# Designing a minibinder against PqqD

The surface in question combines greasy beta strands, loops bearing charged residues, and an adjoining pair of helices. It belongs to PqqD, the pyrroloquinoline quinone biosynthesis peptide chaperone from Kribbella, and a 94-residue minibinder covers it. Every structure and outcome here is computed, and none is measured.

Target sequence (possibly one domain of the protein): MTAEPEGALSGTATPQIRPRIRRGVRLSHDSVRNTPVVLHPEGVLILNATATAVLELCDGERSLTEITSLLADRYDEVRPEQIRSLLDRLADKQVVEWT

Starting binder: GYHNANKTVKISEGYEFDEDYQEPTYILMTYYSKREVTDEQADEVNKALEGREGVSAHLAGDKEIRFVVDYKYKDEAEEIAKEVVSVVEEILNR

Backbone model:
Amino acid sequence: MTAEPEGALSGTATPQIRPRIRRGVRLSHDSVRNTPVVLHPEGVLILNATATAVLELCDGERSLTEITSLLADRYDEVRPEQIRSLLDRLADKQVVEWT
Amino acid sequence: GYHNANKTVKISEGYEFDEDYQEPTYILMTYYSKREVTDEQADEVNKALEGREGVSAHLAGDKEIRFVVDYKYKDEAEEIAKEVVSVVEEILNR
């Protein structure tokens, strides 16, 4: 039966969090190190594969839920809490923002 | 530090993602061009720097090239800065 409490509406707010790469930030490839890099006005971050995959989906239109689902389909060890943690760290480093 | 920035590049420090206690892993050198820099010119700069280990060049903006240098070369930062400026200016002034 559908006895979902009103806490499900709080879950709706979570799917409305849509990360987007911040203005002035670029994703580039470092051929010397064969690794993706994030270039932003104040510096550079060298990314791992998981962070890169997350950033490639941060277009301001995909929810956290959609990003997690897409990555979980493609990578064996990607868990929802890891995606949220990665996004929080990227936001803390001013690479992404929530819309 | 930023004390000894080359007159045409800004030298700063870079980090890897996921490091909680922040030891630098890179030296960053940012060249500010007077003219727009194309992807092709950035590729030429990278090709010209192939002989320098641990250095890569990236378009960081329309008039901005950023070099990522392995931190182990920090004691050569001034020498590397002069080299990257020379390469960039040769390519951009053609």

Each trial makes substitutions in the binder and is compared with the parent sequence, the best design so far.

## Trial 1: H58Y

For the H58Y variant, the interface is predicted to bind far worse, so the parent stays. The binder's His58, on strand 3, hydrogen-bonds to target Ser28 and rests against Asp30 and Leu39. With tyrosine there, no reliable pose emerges, which suggests that the longer ring fits this partly polar site poorly.

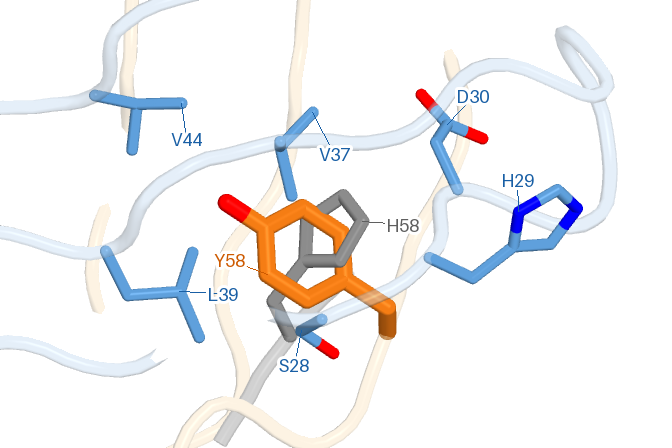
H58Y near target Ser28, Asp30 and Leu39, with the old side chain gray, the new one orange and target residues blue. Throughout, dashed lines are the polar contacts of just the one model drawn; only those that persist from model to model count as bonds in the text.

## Trial 2: V55Y and H58Y

This variant is expected to bind far less avidly than the parent sequence and is discarded. The binder's Val55 only grazes target Val32 and Arg33. The placement is again uncertain; since H58Y does that alone, we learn only that V55Y does not rescue it.

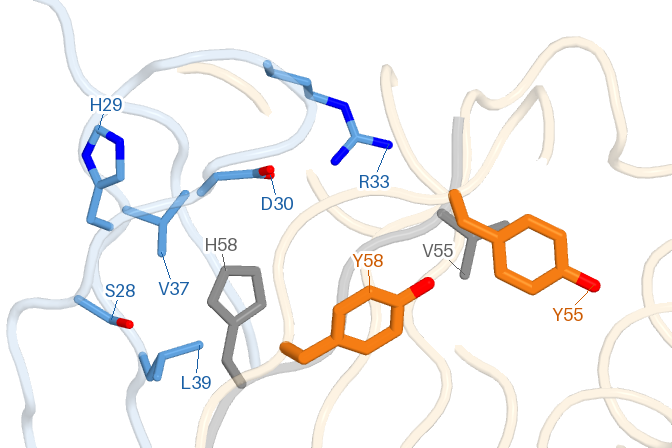
H58Y and V55Y, laid onto the earlier pose, near target Ser28, Asp30, Arg33 and Leu39.

## Trial 3: E16T, F17I and A60F

Together, these substitutions stabilize the predicted complex and are carried forward. In the binder's loop, Thr16 packs against target Ile46, which glutamate hardly reached. Ile17 keeps phenylalanine's backbone pairing with Ile46, stays among the target's leucines and adds a backbone bond to Asn48.

On binder strand 3, Phe60 covers target Leu39, His40 and Pro41, where alanine offered almost nothing. Added nonpolar contact plausibly outweighs the lost salt bridge from binder Asp62 to target Arg26, though no single substitution can claim the gain.

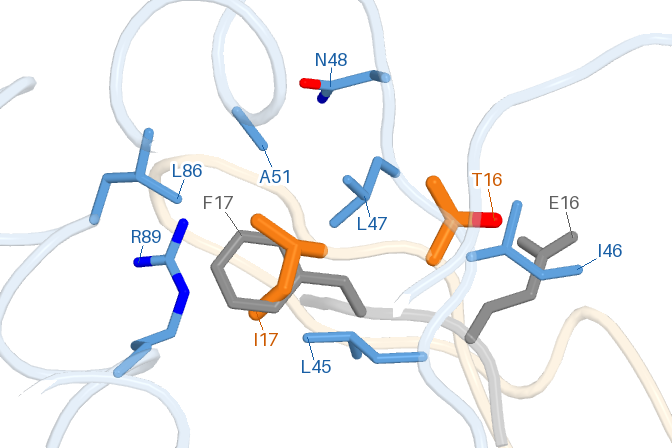
F17I and E16T beside target Ile46, Leu47, Asn48 and Leu86.

## Trial 4: D18G

D18G is a keeper, with better predicted binding. The binder's Asp18 hydrogen-bonds to target Asn48 and Arg89, while glycine bonds only to Asn48, through its backbone. Its neighbors Ile17 and Glu19, however, each gain a bond to Asn48. Glycine's flexibility may let the whole loop settle against the target.

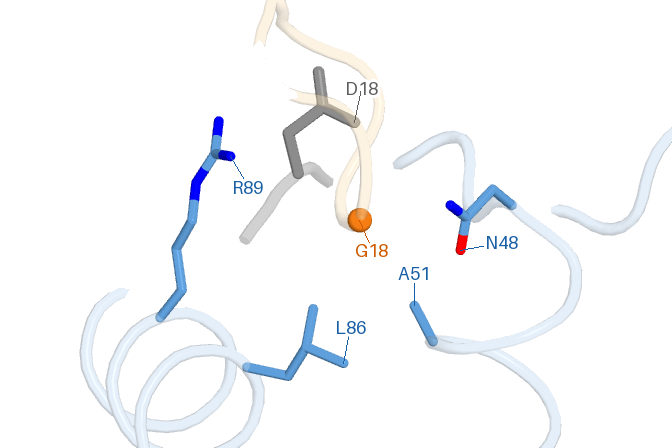
D18G near target Asn48, Ala51, Leu86 and Arg89.

## Trial 5: I17K, G54L and L59I

For this variant, predicted binding is far worse, and the parent stands. Binder Gly54 and Leu59 make backbone bonds to target Arg33 and Arg26, respectively, while Ile17 nestles among target Leu47, Ala51, Arg89 and Leu90. The variant has no dependable pose. Lysine's charge in a greasy pocket beside an arginine is a reasonable suspect, but is not tested alone.

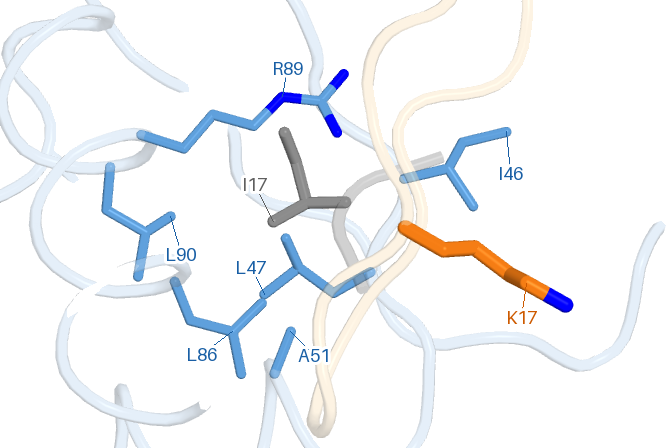
I17K, laid onto the earlier pose, among target Leu47, Ala51, Arg89 and Leu90.

## Trial 6: E19D

The E19D variant is predicted to bind more avidly and becomes the parent sequence. Aspartate keeps this loop residue's hydrogen bond to target Asn48 but gives up its packing there, and binder Tyr21 now leans on target Arg89. The shorter acid may hold the loop in a better position.

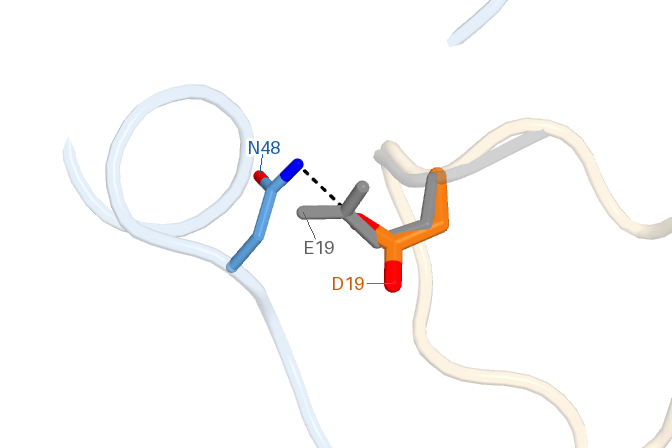
E19D beside target Asn48.

## Trial 7: Y26K and L59Y

This pair greatly destabilizes the modelled complex and is rejected. The binder's Tyr26, on strand 2, bonds to the backbone of target Val44 and lies against Ile46, whereas Leu59 only brushes the target. No convincing pose remains to inspect, but lysine seems a poor replacement for a ring on a nonpolar strand.

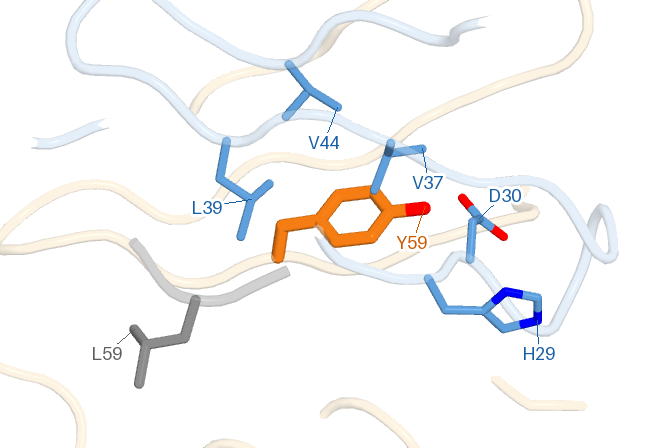
L59Y, laid onto the earlier pose, near target Asp30, Val37 and Leu39.

## Trial 8: G54Y and V68F

This variant is dropped, with far worse predicted binding. Tyrosine at binder loop position 54 loses glycine's backbone bond to target Arg33. On strand 4, Phe68 reaches target Val37, Val44 and Ile46 but lacks valine's bond and packing with Arg33. Binder His58 also releases target Asp30, so the added bulk may disturb this polar edge.

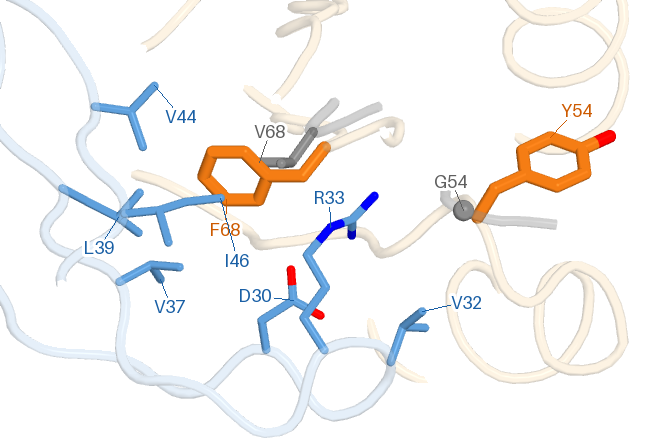
V68F and G54Y near target Arg33, Val37, Val44 and Ile46.

## Trial 9: L59E and F60G

For this variant, the interface is predicted to bind worse, leaving the parent in place. Binder Glu59 forms a salt bridge with target Arg26, which leucine scarcely touched, but Gly60 uncovers target Leu39, His40 and Pro41. An exposed charge pair apparently cannot repay the loss of a well-packed ring.

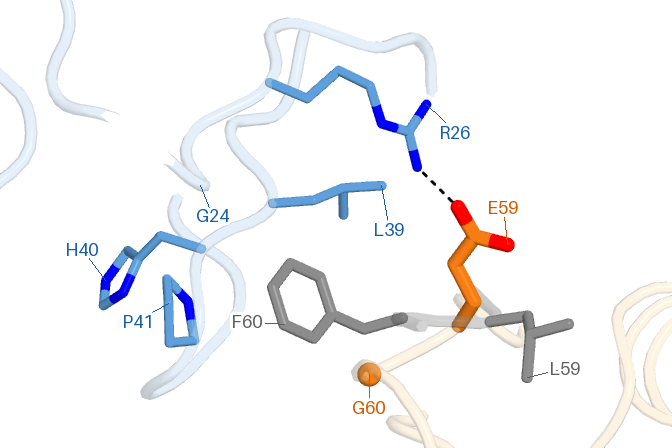
F60G and L59E near target Arg26, Leu39, His40 and Pro41.

## Trial 10: Y26L

Y26L is expected to bind far less avidly than the parent sequence and is set aside. The binder's leucine packs against target Arg33, Val44 and Ile46 but cannot make tyrosine's hydrogen bond to the Val44 backbone. Binder Thr16 and Tyr21 lose contacts too. This single substitution suggests that nonpolar packing alone is not enough here.

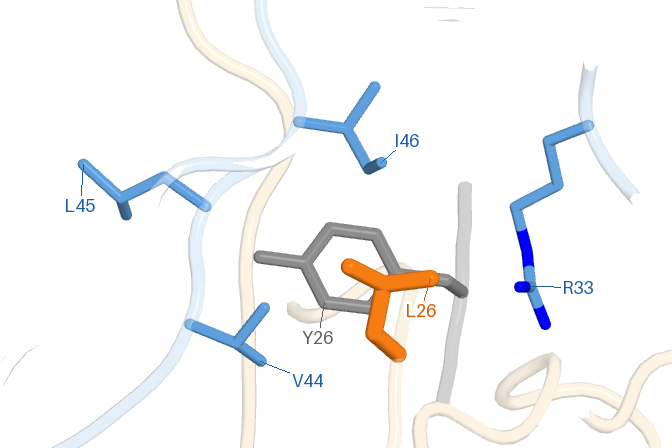
Y26L against target Arg33, Val44 and Ile46.

## Trial 11: L28A and R66Y

The pair stabilizes the predicted complex, giving a new parent sequence. On binder strand 2, Ala28 largely withdraws from target Gly43 and Val44. On strand 4, Tyr66 packs on both and adds Leu39, keeping arginine's bond to the His40 backbone but not those to Pro41 and Gly43. Binder Tyr26 gains a bond to the target's Ile46 backbone. Alanine may make room for a ring that suits this greasy patch, although the two effects cannot be separated.

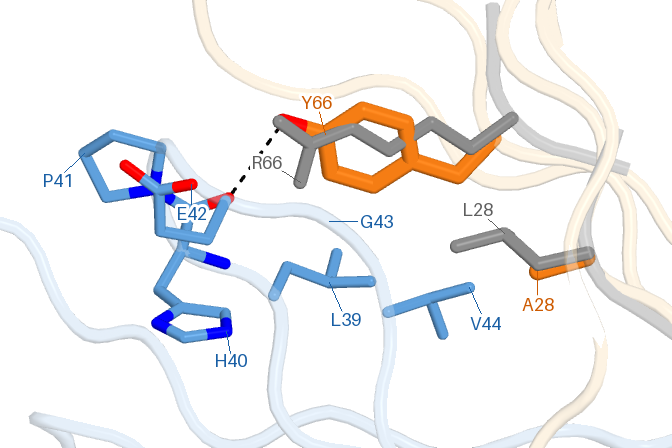
R66Y and L28A near target Leu39, His40, Gly43 and Val44.

## Trial 12: Y21F, E23V and F60A

This variant is dropped for weaker predicted binding. Binder Phe21 loses tyrosine's contact with target Arg89, and loop position 23 has no lasting contact before or after. Ala60 vacates target Leu39, His40 and Pro41, echoing the glycine variant and again suggesting that the ring matters.

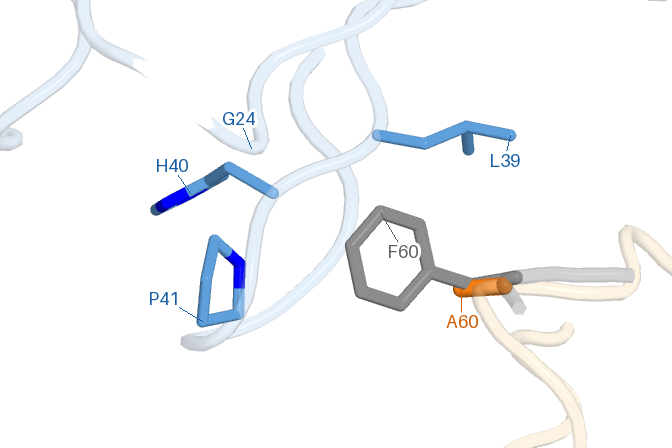
F60A near target Leu39, His40 and Pro41.

## Trial 13: Y26M, S56F and L59Q

For this variant, predicted binding is worse, so the parent remains. Binder Met26 still touches target Ile46 but forfeits both of tyrosine's hydrogen bonds. On strand 3, Phe56 trades serine's bonds to target Asp30 and Arg33 for packing, and Gln59 loses the backbone bond to target Arg26. The lost hydrogen bonds offer a likely explanation.

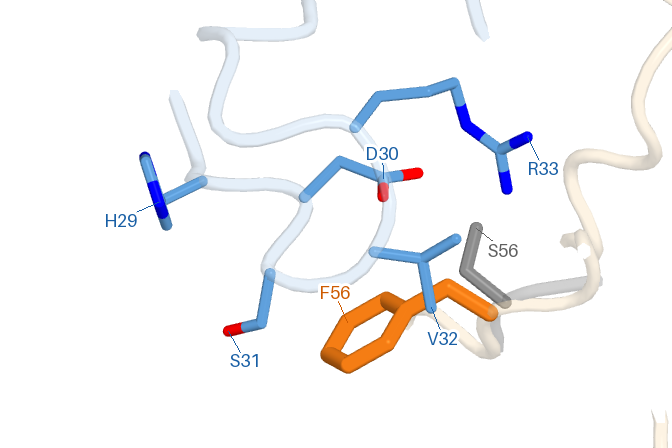
S56F near target Asp30, Ser31, Val32 and Arg33.

## Trial 14: G18N, Y21N and V68T

This variant is predicted to bind far less avidly than the parent sequence and is not kept. Binder Asn18 adds packing on target Asn48, Ala51 and Leu86, but Ile17 slips off Ala51 and Leu90, and Asn21 leaves Arg89. Binder Thr68 gains bonds to target Asp30 and Arg33, while His58 loses its bond to Asp30. The new contacts may be displacing more useful ones.

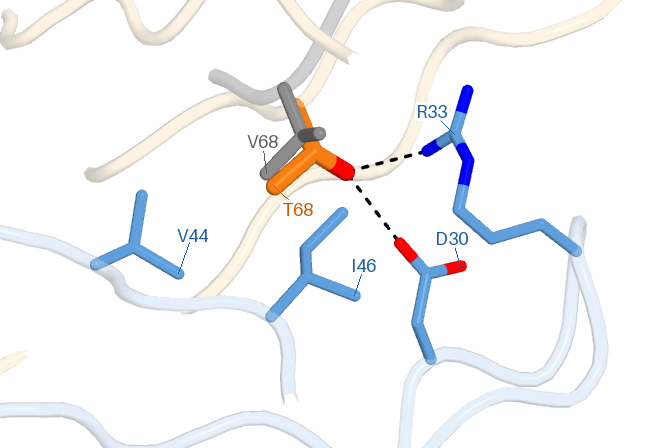
V68T near target Asp30, Arg33, Val44 and Ile46.

## Trial 15: Y26K, H58W and V68L

These substitutions strongly destabilize the modelled complex and are rejected. Binder Lys26 loses tyrosine's bonds to the target backbone, Trp58 gains packing on target Val37 but no longer bonds to Asp30, and Leu68 lets go of Arg33. The blame cannot be divided, though the result agrees with earlier replacements at all three positions.

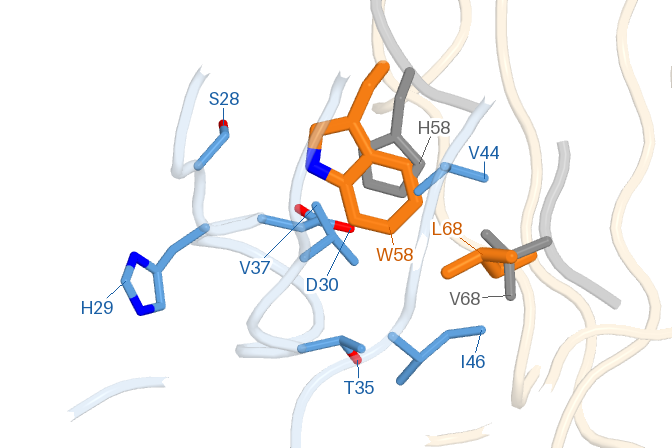
H58W and V68L near target Asp30, Val37, Val44 and Ile46.

## Trial 16: F60A and Y66V

This variant is dropped, as its predicted binding is far worse. Binder Ala60 gains a backbone bond to target Arg26 but abandons Leu39, His40 and Pro41. Val66 retains target Gly43 and Val44 while losing Leu39 and the bond to His40. Removing both rings probably leaves too much of this patch uncovered.

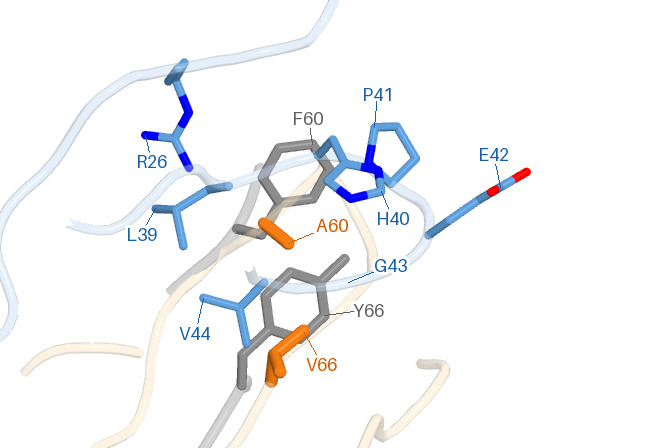
Y66V and F60A near target Arg26, Leu39, His40 and Val44.

## What the target wants from a binder

The best design comes from trial 11 and carries E16T, F17I, D18G, E19D, L28A, A60F and R66Y. It is predicted to bind far better than the starting binder, with a confidently modelled interface.

Final binder: GYHNANKTVKISEGYTIGDDYQEPTYIAMTYYSKREVTDEQADEVNKALEGREGVSAHLFGDKEIYFVVDYKYKDEAEEIAKEVVSVVEEILNR

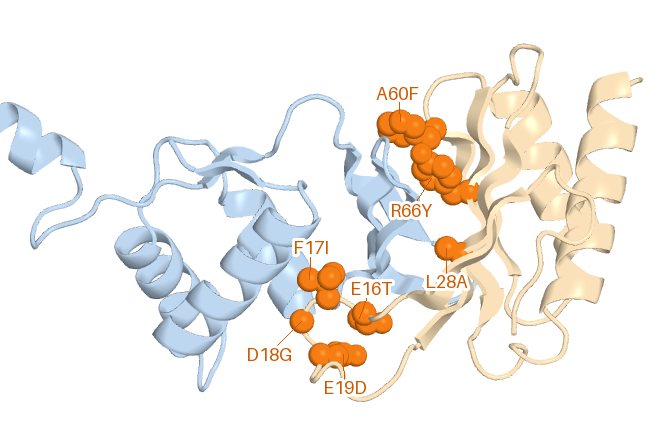
The final complex, with the target pale blue, the binder pale orange and side chains that differ from the start as orange spheres.

Along target Ile46 to Asn48, the predictions favor a closely fitting binder loop: a nonpolar residue at 17, glycine at 18 and aspartate at 19. Over the target stretch from Leu39 to Ile46, they favor aromatic rings at binder positions 26, 60 and 66, the last alongside a small residue at 28. Tyr26 has the clearest individual support, probably because it both packs and hydrogen-bonds to the target backbone.

Around target Asp30 and Arg33, the predictions favor keeping the binder's compact Gly54, Ser56, His58 and Val68, with Asp70 supplying a salt bridge, although only His58 is tested alone. They argue against bulkier side chains on that polar edge, lysine on the greasy surfaces, and stripping away the rings that cover Leu39.